# Fitting an antibody to the HicA toxin

A surface that mixes oily side chains with charges and exposed backbone poses an awkward chemical problem. A binder gains by covering the oily parts, but any polar group it covers loses its water and may need a new partner. The toxin HicA from Candidatus Paceibacterota offers such a surface, built from strands, loops and a stretch of helix.

The target sequence: MTKRAKRVKKLSTSPENIRFEVLDAILLEHGFICRQPSSGSSHYIYYKKKKQITVPYKRPFIKEVYIKRVRELIEDEKK

The starting antibody Fv: VH: EVKLLESGGGLVKPGGSLKLSCTASGIKVEDYLMSWVRQIPEKRLEWVASIFPDGTTYYPDSVAGRFTISRDNVRNILYLQMSSLRSEDTALYYCARQGFEIYWGQGTLVTVSS VL: DIVMTQAAFSNPVTLGTSASISCRSTKSLQRNKRETYLYWYLQKPGQSPQLLIYQLSNRASGVPNRFSSSGSGTDFTLRISRVEAEDVGVYYCAQHLLVDSTFGGGTKLEIK

Predicted starting complex, target first:
Amino acid sequence: MTKRAKRVKKLSTSPENIRFEVLDAILLEHGFICRQPSSGSSHYIYYKKKKQITVPYKRPFIKEVYIKRVRELIEDEKK
Amino acid sequence: EVKLLESGGGLVKPGGSLKLSCTASGIKVEDYLMSWVRQIPEKRLEWVASIFPDGTTYYPDSVAGRFTISRDNVRNILYLQMSSLRSEDTALYYCARQGFEIYWGQGTLVTVSS
Amino acid sequence: DIVMTQAAFSNPVTLGTSASISCRSTKSLQRNKRETYLYWYLQKPGQSPQLLIYQLSNRASGVPNRFSSSGSGTDFTLRISRVEAEDVGVYYCAQHLLVDSTFGGGTKLEIK
């Protein structure tokens, strides 16, 4: 299994243990572009065509609700 | 089709207050990063307020503490409450949906003059 | 914050010749050695700004190929070959690297 495929699988198998860097890599690899937080904000925003997701930065792991949203966005591309 | 229609602009004296509205159709304002962008007549475009889908707001220092962005998700309206207005706040104010590109309304003019 | 700087006026051009408009940013607009998040907008008189170029060099839908854009991480140029009367207006560069976009002061295209 490729390193890329292992990262995507973690969205389903370990959704509570996803660090921001992992989520960012997955979104970028799936063709999303990222707008970075401005001063005083923790929000990253990812765009692809009409798709959009806002991800508030959090350590050590991103809140599970955003992981579920990313998983759903990526799975919709397969259909 | 996305439509953004701004209203509530007008003439106001320095130190005054004004509330702008943006009626949206074709999108839900709660689903997007929504912003107010102003344009000093025939010159600078300047971002002045944003509200994220989760309700978090953000402002540049030039307007922090004076402007408040808010929304009514039921009526699908975005607001900008402006207070302590100054002559340099004179501008055409656009409602904008942020995204891959910025989608703009037509703007509403605010003139701050004695 | 990222400051975008443009000259207020282009050098005046004759219809049918080429024009160039410069833009500079205070920080690199390239993310992770990938896309460069420079955008160009045209505002014609009495209209809202409209997108011309996205991510440095890509033309928006319906934009003629006489518009082109290039640059580095901080220095950018919009070129208009065969300038037409309808190209008159104010050209804004903008950064879309940060959530809060910032815009240049605009460059007015002048015809001789």
């Amino acid at each position: 299994m490729t390193k890329r495929a292992k990262r995507v699988k973690k969205l389903s198998t370990s959704p509570e243990n996803i660090r921001f860097e992992v989520l960012d890599a997955i979104l970028l690899e799936h063709g999303f572009i990222c707008r970075q937080p401005s001063s005083g904000s923790s929000h990253y925003i990812y765009y692809k065509k009409k798709k959009q997701i806002t991800v508030p930065y959090k350590r050590p792991f991103i809140k599970e609700v955003y992981i579920k949203r990313v998983r759903e966005l990526i799975e919709d591309e397969k259909k | 089709e996305v439509k953004l229609l701004e209203s509530g602009g007008g003439l106001v004296k320095p130190g005054g207050s004004l509330k702008l509205s943006c009626t949206a159709s074709g999108i839900k304002v709660e689903d997007y990063l929504m912003s107010w962008v102003r344009q000093i007549p025939e010159k600078r475009l300047e971002w002045v307020a944003s509200i994220f889908p989760d309700g978090t707001t953000y402002y540049p220092d030039s307007v922090a503490g004076r402007f408040t962005i808010s929304r009514d998700n039921v009526r699908n309206i975005l607001y900008l409450q402006m207070s302590s207005l100054r002559s340099e706040d004179t501008a055409l104010y656009y409602c904008a949906r942020q995204g891959f590109e910025i989608y703009w309304g037509q703007g509403t003019l605010v003139t701050v003059s004695s | 914050d990222i400051v975008m700087t443009q000259a207020a006026f282009s050098n005046p051009v004759t219809l049918g010749t080429s024009a160039s408009i410069s833009c500079r940013s205070t920080k690199s607009l390239q993310r992770n050695k990938r896309e460069t998040y420079l955008y160009w907008y045209l505002q014609k008189p009495g209209q809202s700004p409209q997108l011309l170029i996205y991510q440095l060099s890509n033309r928006a839908s319906g934009v003629p190929n006489r518009f082109s854009s290039s640059g580095s991480g901080t220095d950018f140029t919009l070129r208009i070959s065969r300038v037409e009367a309808e190209d008159v207006g104010v050209y804004y560069c903008a950064q879309h690297l940060l959530v809060d976009s910032t815009f240049g002061g605009g460059t007015k295209l002048e015809i001789k």

All structures and binding effects here are computed, not measured, and may be mistaken. Numbering runs sequentially along each chain, not by an antibody scheme. Antibody residues are marked heavy-chain or light-chain, and all others belong to the target.

In the starting model, the heavy chain lies against the target's Ile33, His43, Ile45 and Gln52. The light chain's third binding loop, CDR3, follows the target from Arg35 to Ser38, while its CDR1 reaches Asp24. Each candidate makes one substitution in the parent sequence, meaning the best design so far, and is compared with that parent.

## The packing surfaces of both chains

What happens with isoleucine in place of light-chain Tyr37?

Prediction: Affinity decreases. The tyrosine rests against the target's Ile33, and the candidate has no reliable modelled pose. Isoleucine is hydrophobic but shorter, so it may fail to reach that partner in this arrangement of the complex.

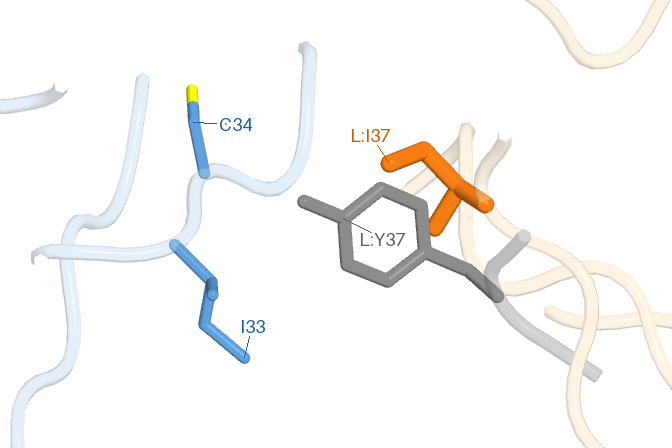
Isoleucine in place of light-chain Tyr37 near Ile33 and Cys34, with the old side chain gray, the new one orange and target residues blue. In every panel, a dashed line is a polar contact in that particular model; the description keeps to bonds found in a majority of the models.

How does the antibody respond to tryptophan in place of heavy-chain Phe52?

Prediction: Affinity stays about level. Phenylalanine covers the target's His43, Ile45 and Thr54, whereas tryptophan, in a different pose, lies against Ile33, Cys34, Arg35 and Tyr47. The larger ring seems to trade one patch for another without a net gain, and the parent sequence stays.

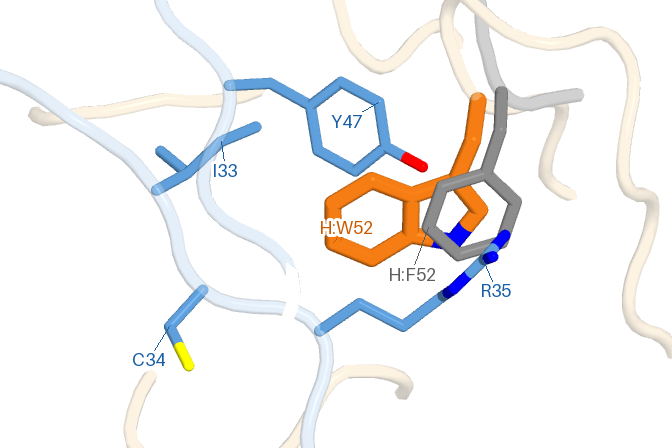
Tryptophan in place of heavy-chain Phe52, overlaid in the new pose with the target's Ile33, Cys34, Arg35 and Tyr47.

What is the effect of serine in place of light-chain Val99?

Prediction: There is little change in affinity. Valine packs against the target's Arg35 and Ile45, and its backbone hydrogen-bonds to Arg35 and Gln36. Serine could in principle keep those backbone bonds, but its pose is too uncertain to tell, and it is not retained.

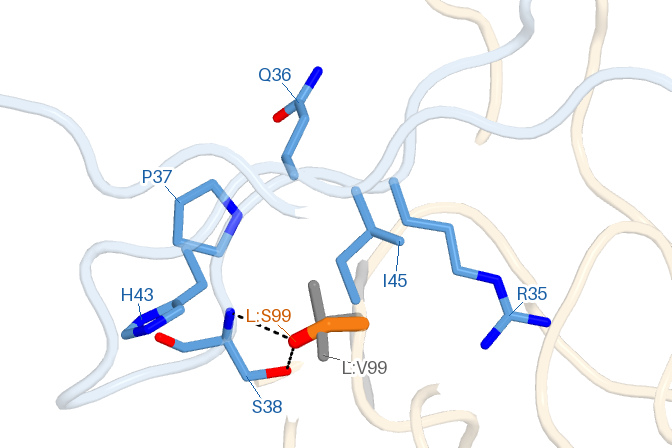
Serine in place of light-chain Val99, with the target's Arg35, Gln36 and Ile45.

And serine in place of heavy-chain Tyr32, in CDR1?

Prediction: Affinity is essentially unchanged. The tyrosine leans on the target's Gln52, which serine only grazes. Hydrogen bonds also disappear between the heavy-chain Asp31 backbone and Gln52, and between light-chain His96 and Arg35. These contacts may contribute little, but removing them brings no advantage, so tyrosine remains.

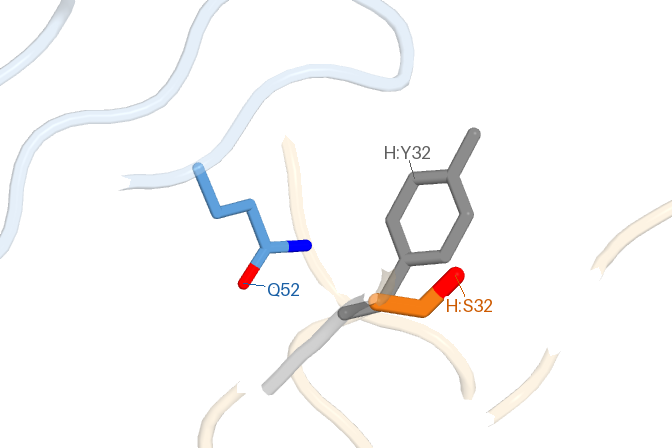
Serine in place of heavy-chain Tyr32, beside the target's Gln52.

What comes of lysine in place of heavy-chain Tyr58?

Prediction: The candidate loses affinity. The tyrosine ring lies against the target's Ser38 and Ser41, and the lysine version cannot be placed with confidence. A flexible, charged chain is probably a poor replacement for a flat surface against these small, neutral residues.

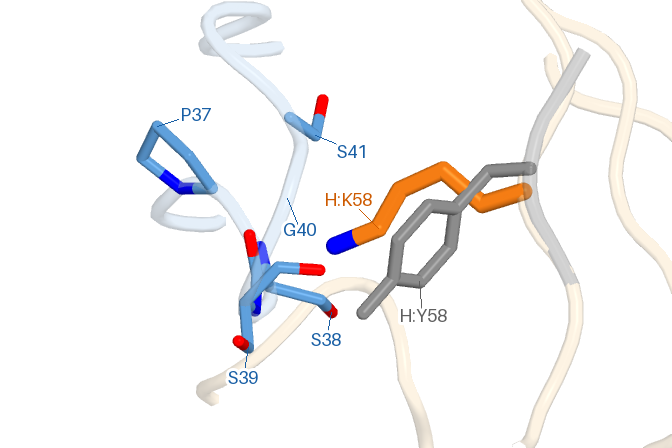
Lysine in place of heavy-chain Tyr58, near the target's loop from Pro37 to Ser41.

## Light-chain CDR3 and the target's Arg35

What follows from serine in place of light-chain Leu98?

Prediction: Affinity goes down. Leucine only brushes the target from Arg35 to Ser38, and the candidate yields no dependable pose. Such light contact does not explain the loss, though leucine might help shape the loop that carries its hydrogen-bonding neighbours.

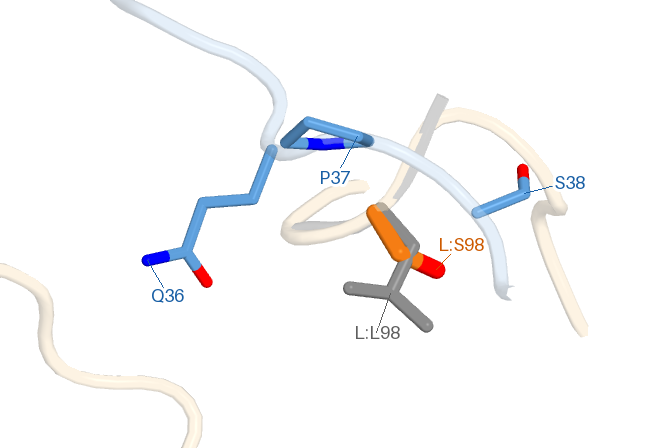
Serine in place of light-chain Leu98, with the target's Gln36, Pro37 and Ser38.

How does alanine in place of light-chain Ser101 fare?

Prediction: It lowers affinity. The serine hydrogen-bonds to the target's Arg35, and alanine is the same side chain without the hydroxyl. Losing that polar partner is a plausible cause, although the model does not settle on a pose that would confirm it.

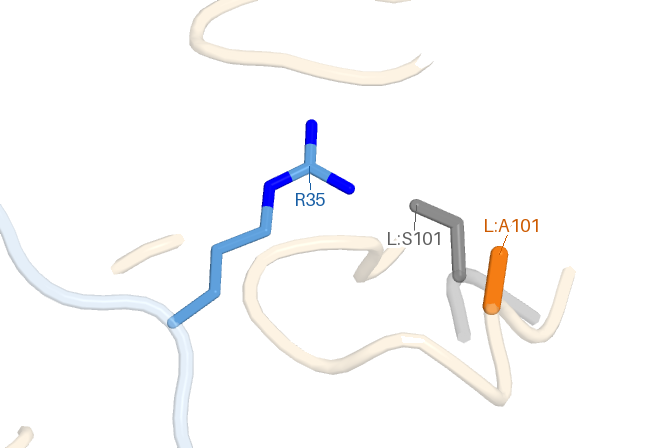
Alanine in place of light-chain Ser101, beside the target's Arg35.

What about phenylalanine in place of light-chain His96?

Prediction: Affinity increases. Histidine packs against the target's Arg35 and hydrogen-bonds to it, while phenylalanine makes only glancing contact. The bond from the heavy-chain Asp31 backbone to Gln52 goes too, as does the one from light-chain Arg31 to Gln36. These losses cannot account for a gain, so perhaps the nonpolar ring sits better within the antibody itself. This candidate becomes the parent sequence.

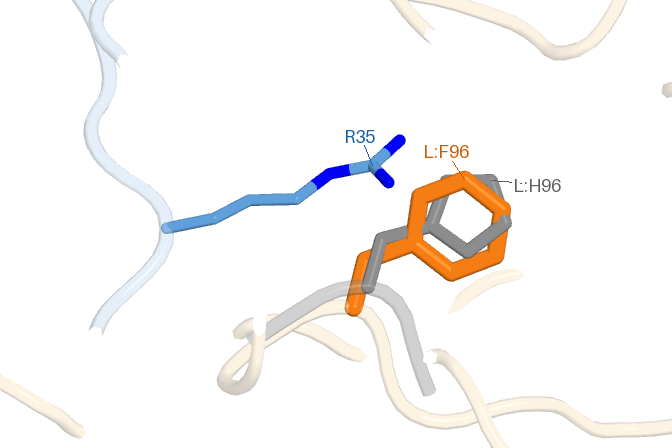
Phenylalanine in place of light-chain His96, beside the target's Arg35.

What does phenylalanine in place of light-chain Val99 do?

Prediction: Affinity decreases sharply. Valine sits against the target's Arg35 and Ile45 and pairs backbone to backbone with Gln36, and no trustworthy pose emerges with phenylalanine. Since the smaller serine is tolerated in the earlier parent, crowding is a likely explanation: a ring could push the backbones apart.

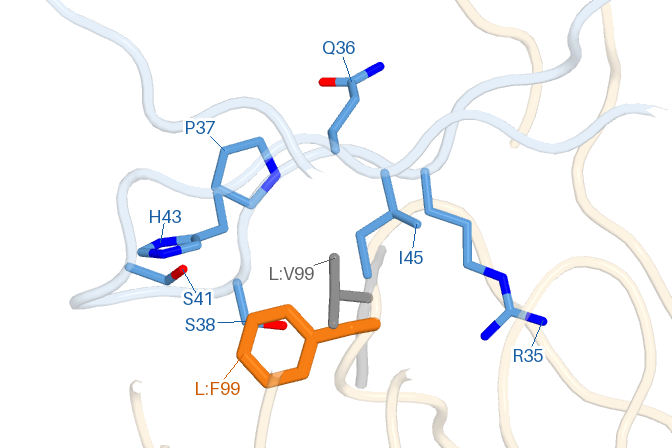
Phenylalanine in place of light-chain Val99, with the target's Arg35, Gln36, His43 and Ile45.

## The strands around Ile33 and Ile45

Does serine in place of heavy-chain Phe52 change the picture?

Prediction: Affinity falls. Phenylalanine still covers the target's His43, Ile45 and Thr54 in this parent, while the serine candidate's placement is uncertain. Together with the neutral result for tryptophan, this suggests that the position needs a broad hydrophobic surface more than one particular ring.

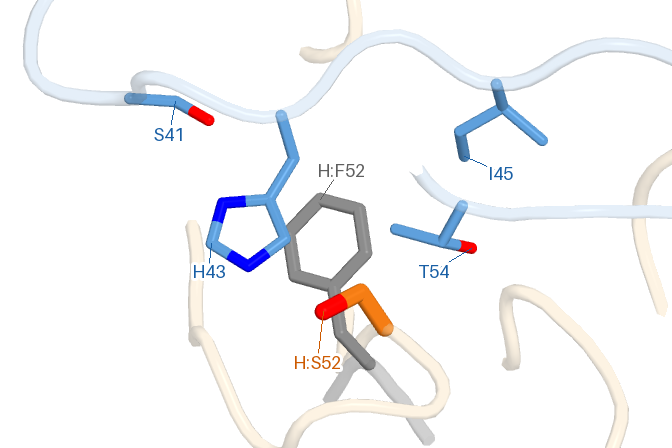
Serine in place of heavy-chain Phe52, with the target's His43, Ile45 and Thr54.

What is the result of arginine in place of light-chain Tyr37?

Prediction: A large decrease in affinity follows. Here the tyrosine packs against the target's Ile33 and Cys34 and hydrogen-bonds to the Cys34 backbone. Arginine gives no convincing pose. Its positive charge is probably unwelcome beside a nonpolar patch and close to the target's own Arg35.

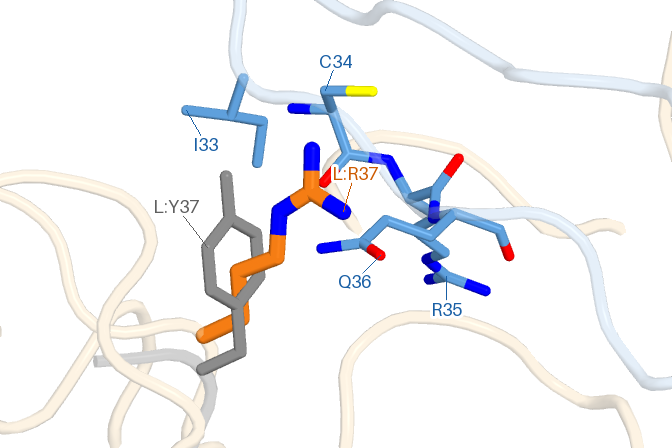
Arginine in place of light-chain Tyr37, with the target's Ile33, Cys34 and Arg35.

What happens in CDR3 with aspartate in place of heavy-chain Gly99?

Prediction: Affinity rises. The glycine backbone hydrogen-bonds to the target's Arg35, whereas aspartate rests against Ile33, and the pose shifts. Heavy-chain Glu30 gains packing and a salt bridge with Lys50, and heavy-chain Asp31 meets Lys49. In exchange, heavy-chain Leu33 leaves Ile45, and heavy-chain Phe52 leaves His43 and Thr54.

An acid is no natural partner for isoleucine, so the benefit probably comes from the repositioning, which brings acidic heavy-chain residues to the target's lysines. The substitution joins light-chain Phe96 in the parent sequence.

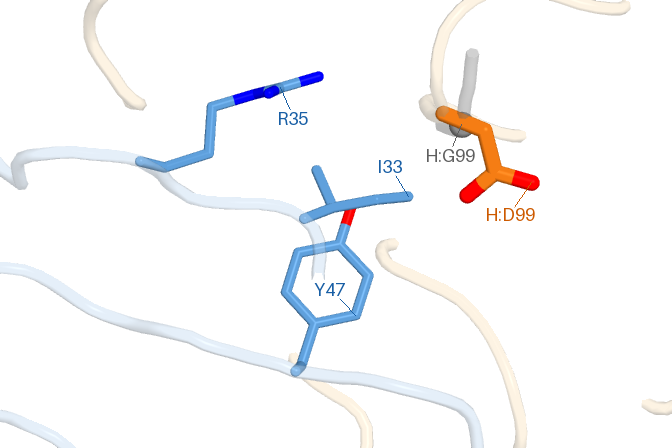
Aspartate in place of heavy-chain Gly99, overlaid in the new pose with the target's Ile33, Arg35 and Tyr47.

## Light-chain CDR1 and the target's helix

How does this parent take valine in place of light-chain Tyr37?

Prediction: The substitution increases affinity. In the shifted pose, tyrosine only skims the target's Cys34 and Arg35. Valine just brushes Arg35, but light-chain Glu35 now packs against Leu28 on the helix. With the ring no longer making firm contacts, a small side chain may let the loop settle closer.

That could explain why the chemically similar isoleucine loses in the starting pose, where tyrosine still packs against Ile33. Valine is carried forward.

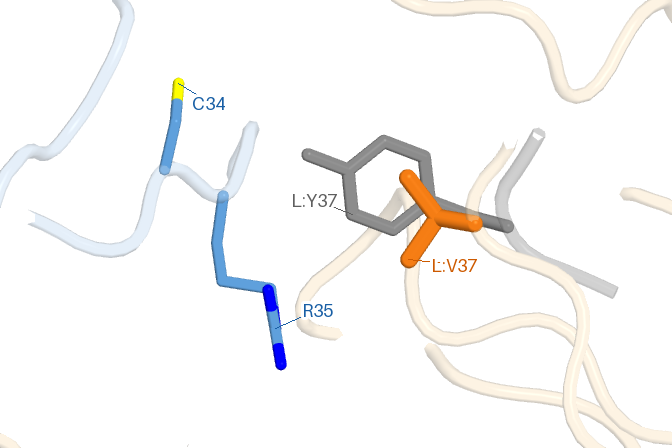
Valine in place of light-chain Tyr37, with the target's Cys34 and Arg35.

What about asparagine in place of light-chain Glu35?

Prediction: Affinity drops. Glutamate lies against the target's Leu28, while asparagine makes no lasting contact, and the hydrogen bond from light-chain Asn32 to Asp24 is lost. Glutamate's extra methylene may provide the reach to touch the leucine and steady the loop.

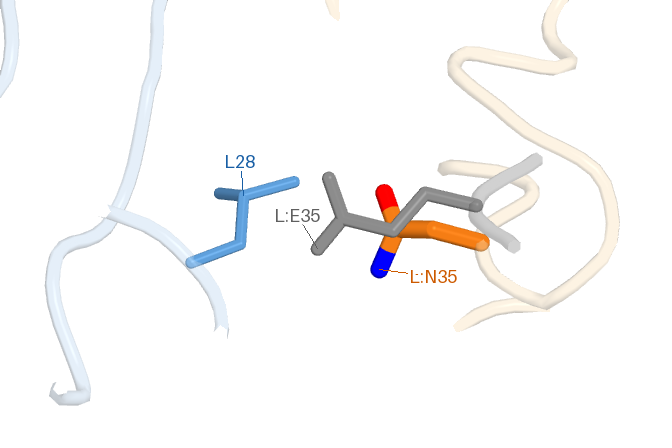
Asparagine in place of light-chain Glu35, near the target's Leu28.

Where does proline in place of light-chain Arg31 lead?

Prediction: Affinity decreases steeply. Arginine forms a salt bridge with the target's Asp24 and packs against Cys34, and the proline candidate has no well-defined pose. Proline offers neither the charge nor the length for that bridge, and it may also distort the loop.

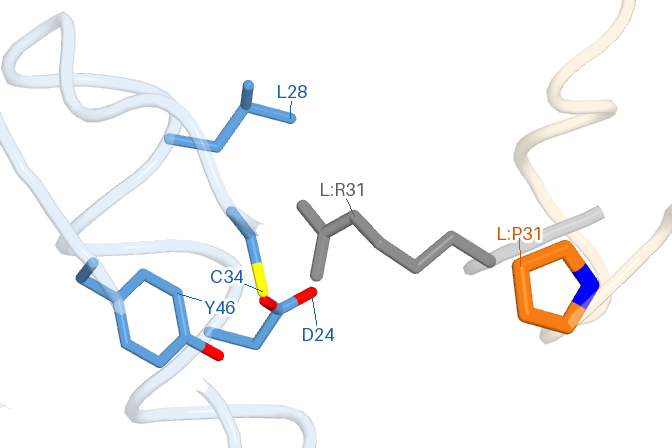
Proline in place of light-chain Arg31, with the target's Asp24, Leu28 and Cys34.

And tyrosine in place of light-chain Arg31?

Prediction: Here too, affinity is much lower. The salt bridge to the target's Asp24 gives way to packing against Leu28, Ile33 and Cys34, with a hydrogen bond to the Cys34 backbone. The pose moves: heavy-chain Phe52 regains His43 and Thr54, and heavy-chain Asp54 bonds to His43, but heavy-chain Glu30 and Asp31 lose Lys50 and Lys49, respectively.

The new packing apparently cannot repay the lost charge pairs. Both replacements suggest that the bridge to Asp24 helps anchor the antibody.

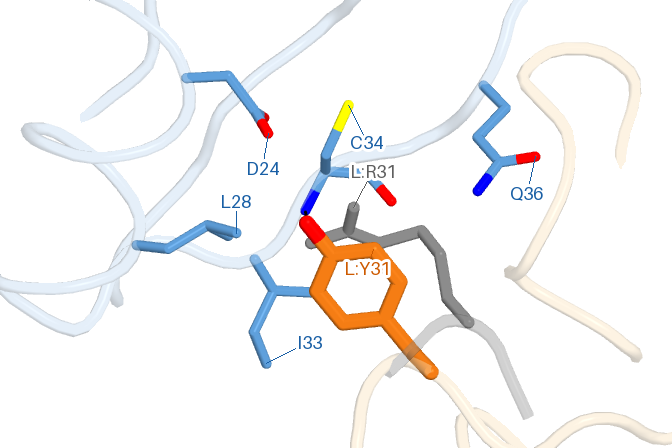
Tyrosine in place of light-chain Arg31, overlaid in the new pose with the target's Asp24, Leu28, Ile33 and Cys34.

## Around Arg35 and Tyr47

What is the effect of glutamine in place of light-chain Phe96?

Prediction: Affinity declines. Phenylalanine hydrogen-bonds to the target's Arg35 through its backbone, while glutamine both bonds to and packs against that arginine. Heavy-chain Asp31 and Pro53 also gain contact with Lys50. The added contacts do not explain the loss, but glutamine, like histidine, is polar and trails phenylalanine, which points to a preference for the nonpolar ring.

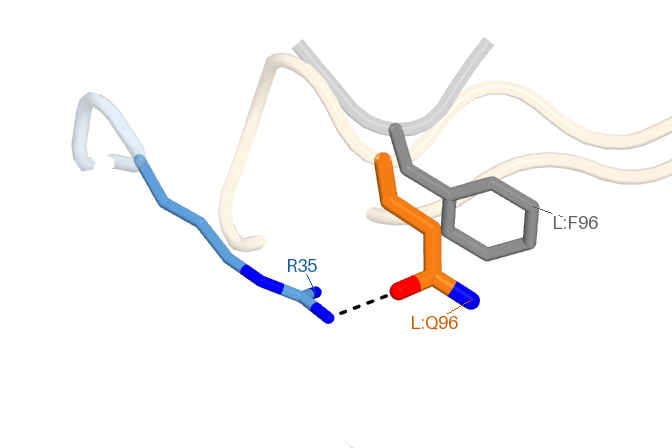
Glutamine in place of light-chain Phe96, beside the target's Arg35.

How does valine in place of heavy-chain Leu33 compare?

Prediction: The result is a decrease in affinity. Both side chains touch the target's Tyr47, but with valine, heavy-chain Pro53 loses its packing against that residue and the heavy-chain Gln98 backbone loses its hydrogen bond to it. Heavy-chain Asp31 also moves from Lys49 to Lys50. Leucine's length may hold Tyr47 where these other partners can reach it.

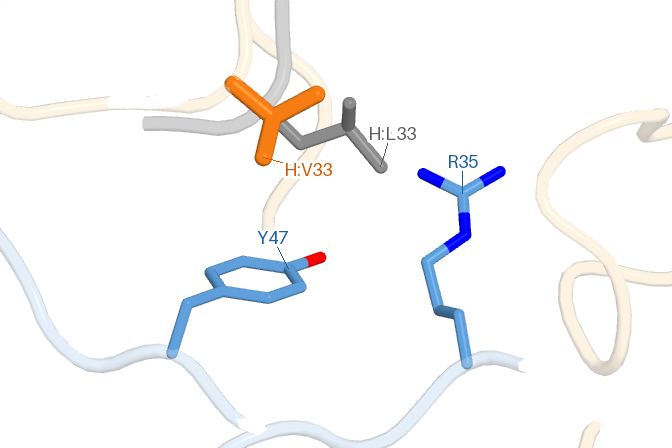
Valine in place of heavy-chain Leu33, with the target's Arg35 and Tyr47.

## What the HicA surface asks for

The best design combines light-chain Phe96 and Val37 with heavy-chain Asp99. Its modelled interface is confident, and its predicted affinity is far higher than that of the starting antibody.

Its sequence: VH: EVKLLESGGGLVKPGGSLKLSCTASGIKVEDYLMSWVRQIPEKRLEWVASIFPDGTTYYPDSVAGRFTISRDNVRNILYLQMSSLRSEDTALYYCARQDFEIYWGQGTLVTVSS VL: DIVMTQAAFSNPVTLGTSASISCRSTKSLQRNKRETVLYWYLQKPGQSPQLLIYQLSNRASGVPNRFSSSGSGTDFTLRISRVEAEDVGVYYCAQFLLVDSTFGGGTKLEIK

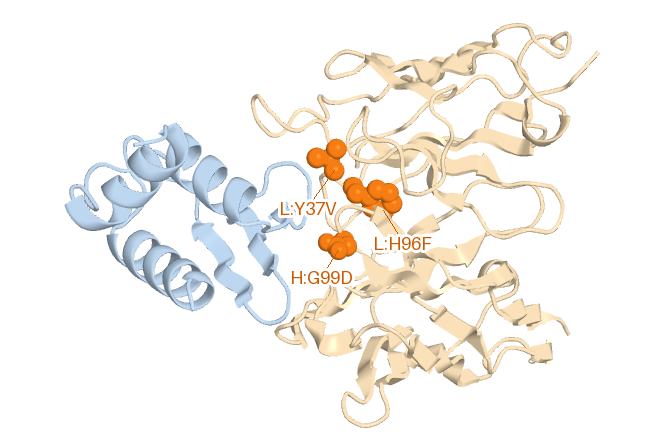
The final complex, with the target pale blue, the antibody pale orange and side chains that differ from the start as orange spheres.

The predictions favor complementary charges at both edges of the site. On the helix, the target's Asp24 pairs with light-chain Arg31, and Glu29 with light-chain Arg34, while the long side chain of light-chain Glu35 rests on Leu28. At the other edge, heavy-chain Glu30 and Asp31 pair with Lys50, an arrangement that follows the introduction of heavy-chain Asp99.

Between those edges, the models favor hydrophobic cover for the target's Ile45 and Tyr47, with aromatic rings at heavy-chain positions 52 and 58 and leucine at heavy-chain 33. Light-chain CDR3 pairs with the Gln36 backbone and does well with a compact residue at 99, leucine at 98, phenylalanine at 96 and, at least in the starting pose, a hydroxyl at 101. Small, nonpolar valine suits light-chain 37 once the pose has shifted.

The largest predicted penalties come from removing light-chain Arg31, putting arginine at light-chain 37 or adding a bulky ring at light-chain 99. Extra contacts alone are a poor guide here, and a side chain is best judged in the pose of the design that carries it.